Interviewer: The target is a DUF2461 family protein from Chitinophaga.

Target sequence: MGTFELNNTEMGMVRDAEWILTKNRIIDKVYGLFGALQEAMAAEPAIQALQKEYTQAPKISRGEQYEGLPYVILDYPRAFSRESIFACRTFFWWGRFFSITLHLAGESLEGYRTRLDGVQAALADAGWYACVQDDPWQHHFGHDNYRTVQSLTPAQWGSLVRKPFVKLAKQYDLEDWGNVIPVAVAQYAALLELLKGETV

Starting minibinder: LSVDPNYKYSKEDKREIFIMTKQLIDDINDEFAEEQLDYILGIPDDEELSDEEKLDKALELSDKDARELYKLYLREKKNQ

Co-folded model of the target and the binder:
């Protein structure tokens, strides 16, 4: 079979417009889901407590191919500057999972670094993953990108907290679609409360 | 072209990387990659620059930031 010839399965798919129309409707539903999520986040006291730092509007981004598959991202709350990142990043990956991530870099990270050192056990008990890769922009949960905080020694955690960026994440099966909003809000709120330096 | 921390990027290297990266992002309409591009170029979130203006910023990148741009290209190419 040539590089541009279709086999029977591919021909059946290319003739099936409803498959593409359904995919488009599902992506529209993800936009609606993330719109509702940002509203629920905005009503959450832990998010409201950071209001002065988060003057940037929520941002929803889409792409057609992360490892060949469509995705949608919500960054909210967020604060981006040339040398600093604070973002709560919610990610939908077609055929794979939802994830939530707190991404810290630059001055935002510096403000949390001492707290991060002190909360390894709480993060481990809560089941968070930490990014172990040098590239901060990967979303997958392969072992070269994320490891559980529980799997890290105190020395490894300390080294991780000293990197130019820190990412803490959890993933959720797409079957959790009907519950992802309250779960994401609760998990972000718990993480942000932990990082405030209040009694945990 | 190389991601070696000691590699020095010429202006021709920076031009080539930007052109390849922008074409790749545009071909697949990758909005998050475009945000990463703008971040690497130091473009404020509320500003919209033409491709020509973005190229001008790319030509003035440090070696560190040019390497980040090349990493973006490699990551997006691998994703396709």
């Amino acid at each position: 079979m040539g590089t541009f010839e279709l086999n029977n399965t591919e021909m059946g798919m290319v003739r099936d417009a409803e498959w593409i129309l359904t995919k488009n409707r599902i992506i529209d539903k993800v936009y609606g889901l993330f719109g509702a999520l940002q509203e629920a986040m905005a009503a959450e006291p832990a998010i409201q407590a950071l209001q002065k730092e988060y003057t940037q509007a929520p941002k929803i981004s889409r792409g057609e191919q992360y490892e060949g598959l469509p995705y949608v991202i919500l960054d909210y709350p967020r604060a981006f500057s040339r040398e600093s990142i604070f973002a709560c990043r919610t990610f939908f990956w077609w055929g794979r999972f939802f994830s939530i991530t707190l991404h810290l870099a630059g001055e935002s990270l510096e403000g949390y670094r001492t707290r991060l050192d002190g909360v390894q056990a709480a993060l481990a008990d809560a089941g968070w993953y930490a990014c172990v890769q040098d590239d901060p922009w990967q979303h997958h949960f392969g072992h070269d990108n994320y490891r559980t905080v529980q799997s890290l020694t105190p020395a490894q955690w300390g080294s991780l907290v000293r990197k130019p960026f820190v990412k803490l994440a959890k993933q959720y099966d797409l079957e959790d679609w009907g519950n992802v909003i309250p779960v994401a809000v609760a998990q972000y709120a718990a993480l942000l409360e932990l990082l405030k330096g209040e009694t945990v | 072209l190389s991601v070696d921390p000691n590699y020095k990027y010429s202006k021709e290297d920076k031009r080539e990387i930007f052109i390849m990266t922008k074409q790749l992002i545009d071909d697949i309409n990758d909005e998050f990659a475009e945000e990463q591009l703008d971040y690497i170029l130091g473009i404020p979130d509320d500003e919209e620059l033409s491709d020509e203006e973005k190229l001008d910023k790319a030509l003035e990148l440090s070696d560190k930031d040019a390497r980040e741009l090349y990493k973006l290209y490699l990551r997006e190419k691998k994703n396709q």

Designer: Every structure and every change in binding described here is a computed prediction, with nothing measured.

Interviewer: The first mutant is E35Q+N79H. What happens?

Designer: The modelled interaction is essentially unchanged, so the starting design remains the current lead. In the binder's second helix, Gln35 keeps a hydrogen bond to target Ser61. It loses the salt bridge to target Lys59, but also the like-charge pairing with target Asp75, which may compensate. In the fourth helix, His79 hydrogen-bonds to target Gln138 instead of the Glu67 backbone.

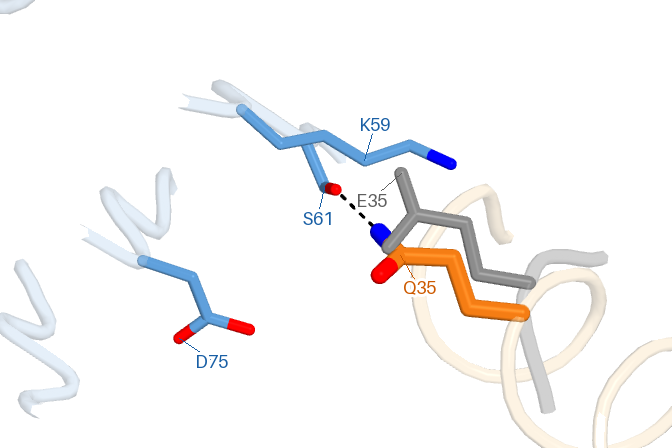
E35Q, with the old side chain in gray, the new one in orange, and target Lys59, Ser61 and Asp75 in blue. In every panel, a dashed line is a polar contact in that particular model; the text counts only contacts that most of the models share.

Interviewer: What about F32Q+N79R?

Designer: It is predicted to bind far more weakly and is dropped. Phe32, in the binder's second helix, lies against target Tyr71, Ile73, Arg89, Trp137 and His139, while binder Asn79 meets target Tyr66 and Glu67. The mutant cannot be placed reliably on the target, so its contacts are unknown and neither mutation can be singled out.

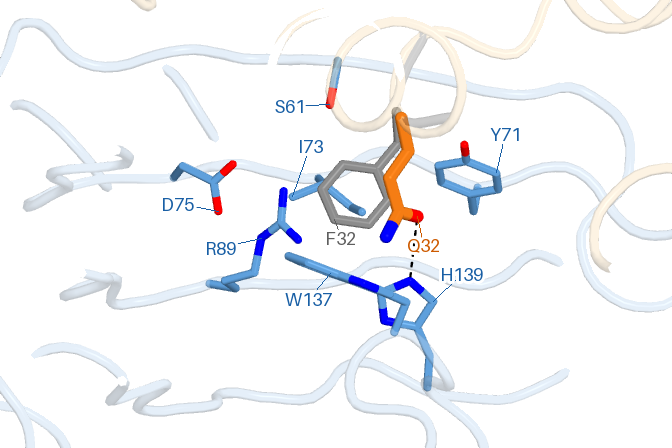
F32Q, shown with target Tyr71, Ile73, Arg89, Trp137 and His139.

Interviewer: And F32D on its own?

Designer: The modelled interface improves, making this the current lead. Binder Asp32 keeps the backbone hydrogen bond to target Tyr71 and the packing against Tyr71 and Ile73. It gives up target Trp137 but forms a salt bridge with Arg89 and a hydrogen bond to His139. A carboxylate apparently suits that arginine better than an aromatic ring does. Binder Asn29 and Tyr39 also gain contact with target Glu64 and Ser81, respectively.

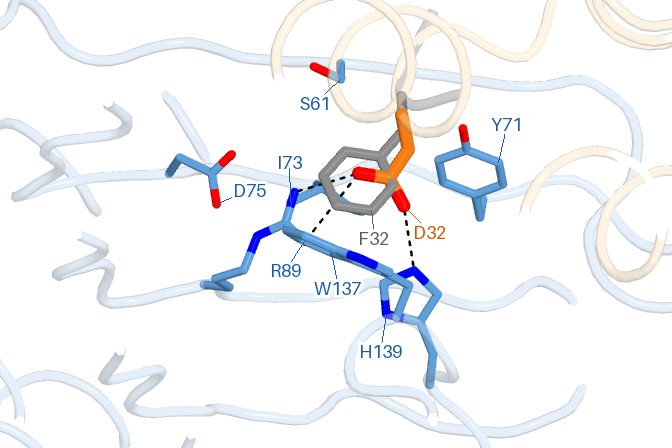
F32D among target Tyr71, Ile73, Arg89, Trp137 and His139.

Interviewer: How does I28N+E35M fare?

Designer: This mutant is predicted to bind more tightly, and both mutations carry forward. In the binder's first helix, Asn28 retains a backbone hydrogen bond with target Glu64 but loses the isoleucine's packing against Gln65. Binder Glu35 has salt bridges to target Lys59, Arg78 and Arg89, yet sits near the negative Asp75. Methionine exchanges all that for contact with target Phe80 and Trp137. Hydrophobic packing plausibly helps, though the mutations are not separated here.

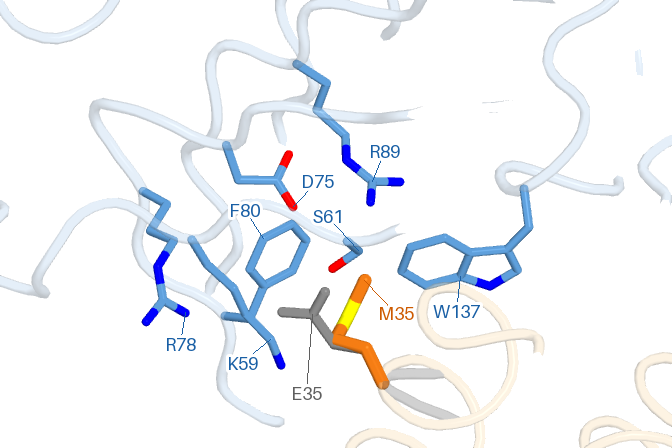
E35M with target Lys59, Asp75, Arg78, Phe80, Arg89 and Trp137.

Interviewer: What does Q36Y+Y39Q do?

Designer: The modelled interface deteriorates sharply, so the current lead stands. Both positions lie in the binder's second helix. Tyr36 rests against target Trp137, as the glutamine does. Binder Gln39 hydrogen-bonds to the backbone of target Ser81 and still touches Ile85, but loses Arg82 and Trp137. Binder Arg75 also loses its salt bridge to target Asp135. Reduced packing at position 39 may contribute, but either mutation could be responsible.

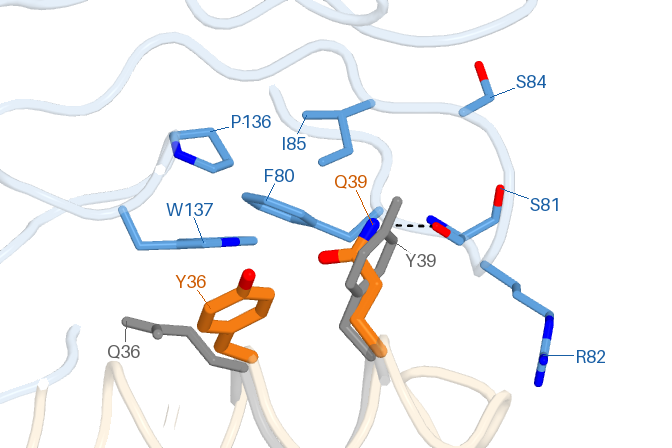
Q36Y+Y39Q near target Ser81, Arg82, Ile85 and Trp137.

Interviewer: Next is D32Q+Y39F.

Designer: The modelled interaction gets much weaker, and neither mutation is kept. Binder Gln32 makes a hydrogen bond to target Arg89 in place of the salt bridge, and no longer bonds to His139. Binder Phe39 touches the same target residues as the tyrosine. The contacts point toward the lost charge, although a cost from removing the tyrosine's hydroxyl cannot be excluded.

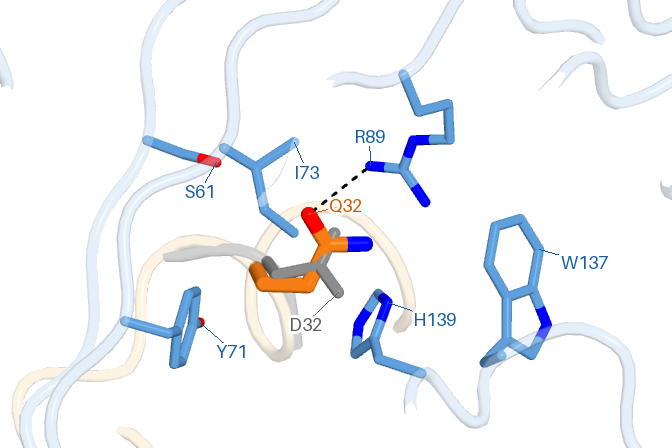
D32Q beside target Tyr71, Ile73, Arg89 and His139.

Interviewer: And D32F+N79R?

Designer: That pair is predicted to bind far more weakly than the current lead and is discarded. Binder Phe32 recovers its broad packing, including target Trp137, but cannot form the salt bridge with Arg89. Binder Asn79 hydrogen-bonds to the target backbone at Gln65 and Glu67, whereas arginine there finds no lasting contact. Both losses may matter.

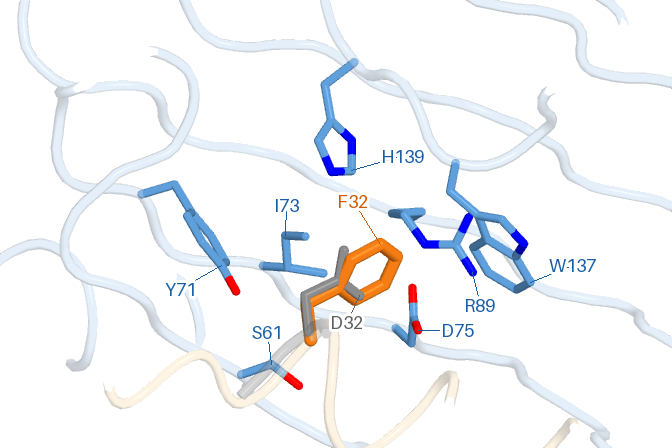
D32F with target Tyr71, Ile73, Arg89, Trp137 and His139.

Interviewer: What comes of M35E+Y39F?

Designer: The modelled interface deteriorates badly, leaving the current lead in place. Binder Glu35 forms salt bridges with target Lys59 and Arg78, but leaves Phe80 and Trp137 and comes close to Asp75 again. Binder Phe39 keeps the tyrosine's packing partners. I suspect the salt bridges cannot repay the lost hydrophobic contact, but Y39F may share the blame.

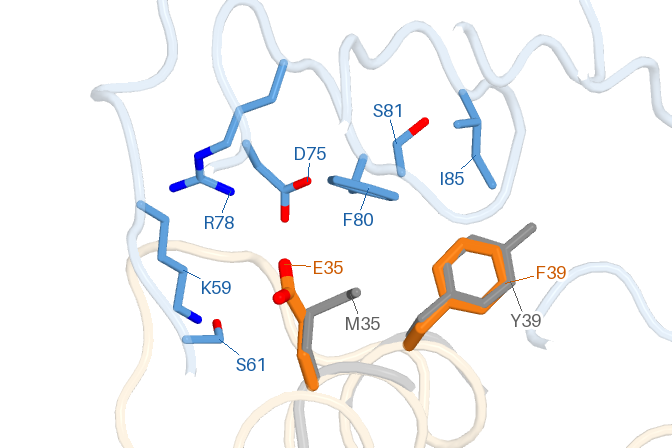
M35E+Y39F with target Lys59, Asp75, Arg78, Phe80, Ser81 and Ile85.

Interviewer: How about Y39L+G42Y?

Designer: The modelled interaction gets stronger, and this becomes the current lead. Binder Leu39 keeps target Ser81 and Trp137 and trades Arg82 and Ile85 for Phe80, so it shares an aromatic patch with binder Met35. In the following binder loop, Gly42 only grazes target Arg82, while Tyr42 lies against Arg82 and Glu83. From this pair alone, either could explain the gain.

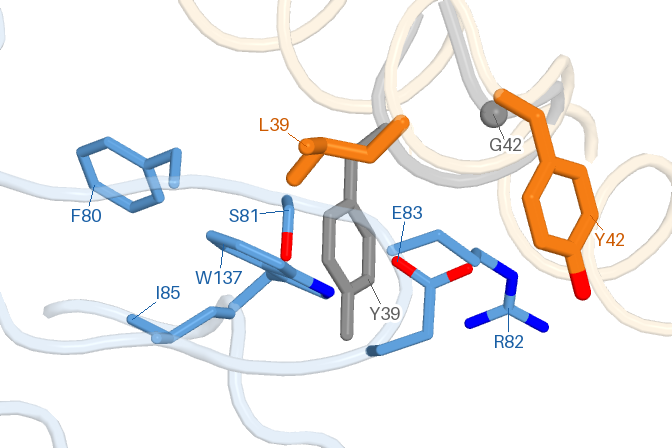
Y39L+G42Y beside target Phe80, Ser81, Arg82, Glu83, Ile85 and Trp137.

Interviewer: What happens with L39F+D45P?

Designer: It is predicted to bind much more weakly and is set aside. Binder Phe39 loses target Phe80 and returns to Arg82 and Ile85, adding a backbone hydrogen bond to Arg82. In the binder loop, Pro45 still touches target Gln56 but loses the salt bridge to Arg78, which binder Asp46 takes over. The ring may fit less well than leucine, or proline may constrain the loop unfavorably.

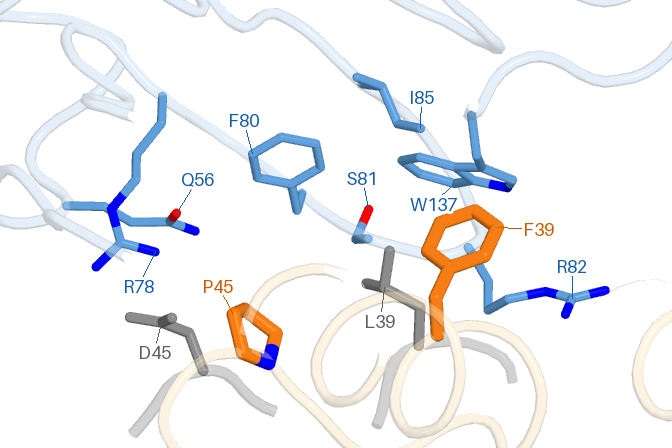
L39F+D45P with target Gln56, Arg78, Phe80, Arg82 and Ile85.

Interviewer: And the single mutation D32S?

Designer: The modelled interaction gets weaker, so binder Asp32 stays. Serine preserves the backbone hydrogen bond and packing with target Tyr71, but loses Ile73 and the Arg89 salt bridge. This suggests that the aspartate's charge and reach are worth having, even with target Asp75 nearby.

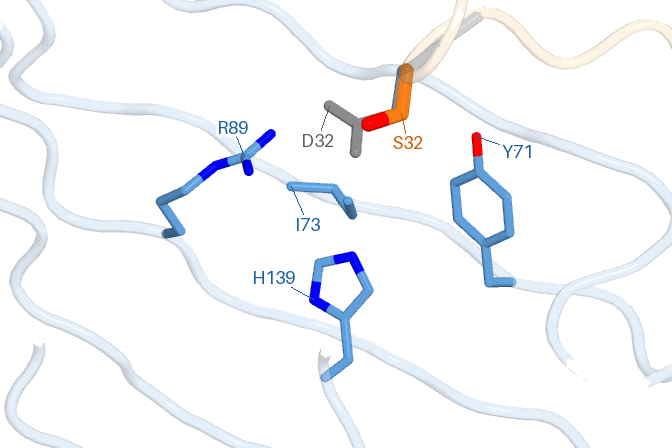
D32S next to target Tyr71, Ile73, Arg89 and His139.

Interviewer: What does E31D+M35E give?

Designer: The modelled interface deteriorates, and the current lead is retained. In the binder's second helix, Asp31 reproduces the glutamate's contacts with target Ser61 and Arg62, including the backbone pairing. Binder Glu35 bridges to target Lys59 and Arg78 and still touches Phe80, but loses Trp137 and lies near Asp75. Position 35 looks the likelier cause, though it is not isolated.

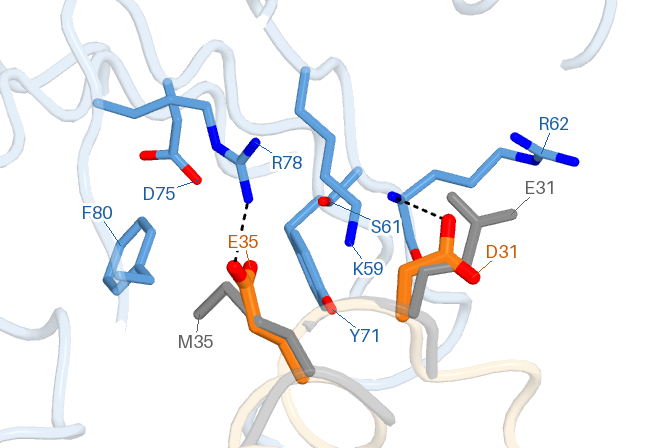
E31D+M35E with target Lys59, Ser61, Arg62, Asp75, Arg78 and Phe80.

Interviewer: How does M35V compare?

Designer: The valine mutant is predicted to bind more weakly, so methionine remains. Binder Val35 touches target Lys59 instead of Phe80 and Trp137, and binder Asn28 and Asn29 lose hydrogen bonds to target Gln65 and Glu64. Being hydrophobic seems insufficient here: a short, branched side chain probably cannot reach the aromatic patch.

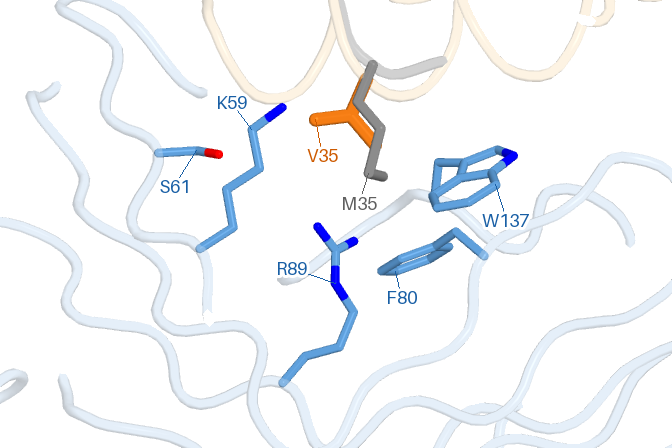
M35V shown with target Lys59, Phe80 and Trp137.

Interviewer: What about Y42F?

Designer: The modelled interface is about as good as before, and the current lead keeps its tyrosine. Binder Phe42 holds on to target Arg82 but not Glu83, while binder Ile40 gains a backbone hydrogen bond to that arginine. The hydroxyl appears dispensable.

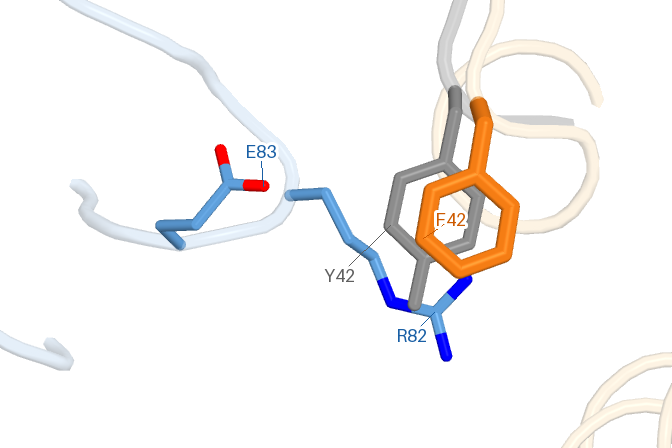
Y42F beside target Arg82 and Glu83.

Interviewer: And Y42G?

Designer: It is predicted to bind about as tightly, so the current lead is unchanged. Binder Gly42 scarcely reaches target Arg82, though binder Ile40 again gains its backbone hydrogen bond. Since the whole ring can go with little effect, Y39L probably supplies the gain in Y39L+G42Y.

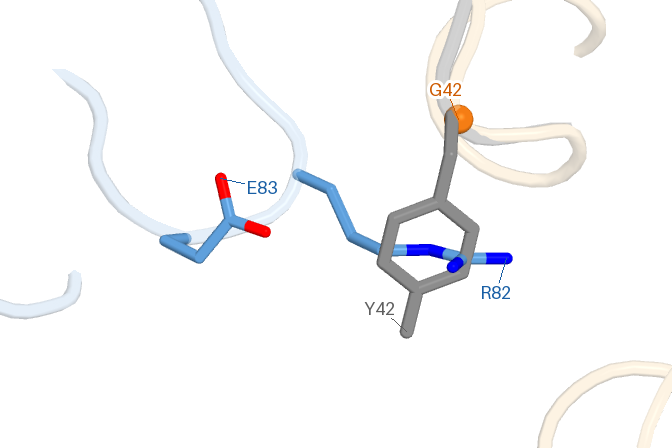
Y42G beside target Arg82 and Glu83.

Interviewer: Which design is best overall?

Designer: The one carrying I28N+F32D+E35M+Y39L+G42Y. It is predicted to bind far more tightly than the starting design, and its interface is modelled with confidence.

Final sequence: LSVDPNYKYSKEDKREIFIMTKQLIDDNNDEDAEMQLDLILYIPDDEELSDEEKLDKALELSDKDARELYKLYLREKKNQ

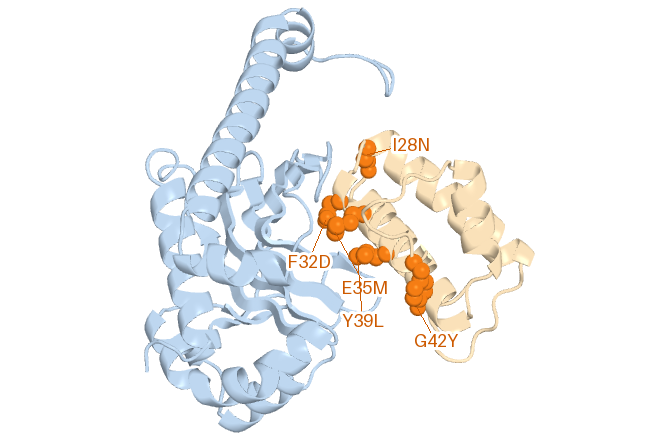
The whole final complex, with the target in pale blue, the binder in pale orange and the side chains that differ from the start as orange spheres.

Interviewer: So what does this target want from a binder?

Designer: The predictions favor a second helix that combines a charge pair with hydrophobic packing. At binder position 32, that means aspartate facing target Arg89. At 35, it means a long, flexible, nonpolar methionine reaching target Phe80 and Trp137, and at 39, probably leucine on the same patch.

Around these, the modelled binder pairs its backbone at positions 28 and 31 with target Glu64 and Arg62. Binder Asp45 and Arg75 form salt bridges with target Arg78 and Asp135, and binder Asn79 meets the target loop from Tyr66 to Gly68. The separate value of these contacts is untested. Binder position 42 is tolerant, accepting tyrosine, phenylalanine or glycine.

The predictions disfavor serine or phenylalanine at binder position 32 and valine at 35. They also argue against glutamine at 32, glutamate at 35, phenylalanine or glutamine at 39, proline at 45 and arginine at 79, though that evidence comes only from paired mutations.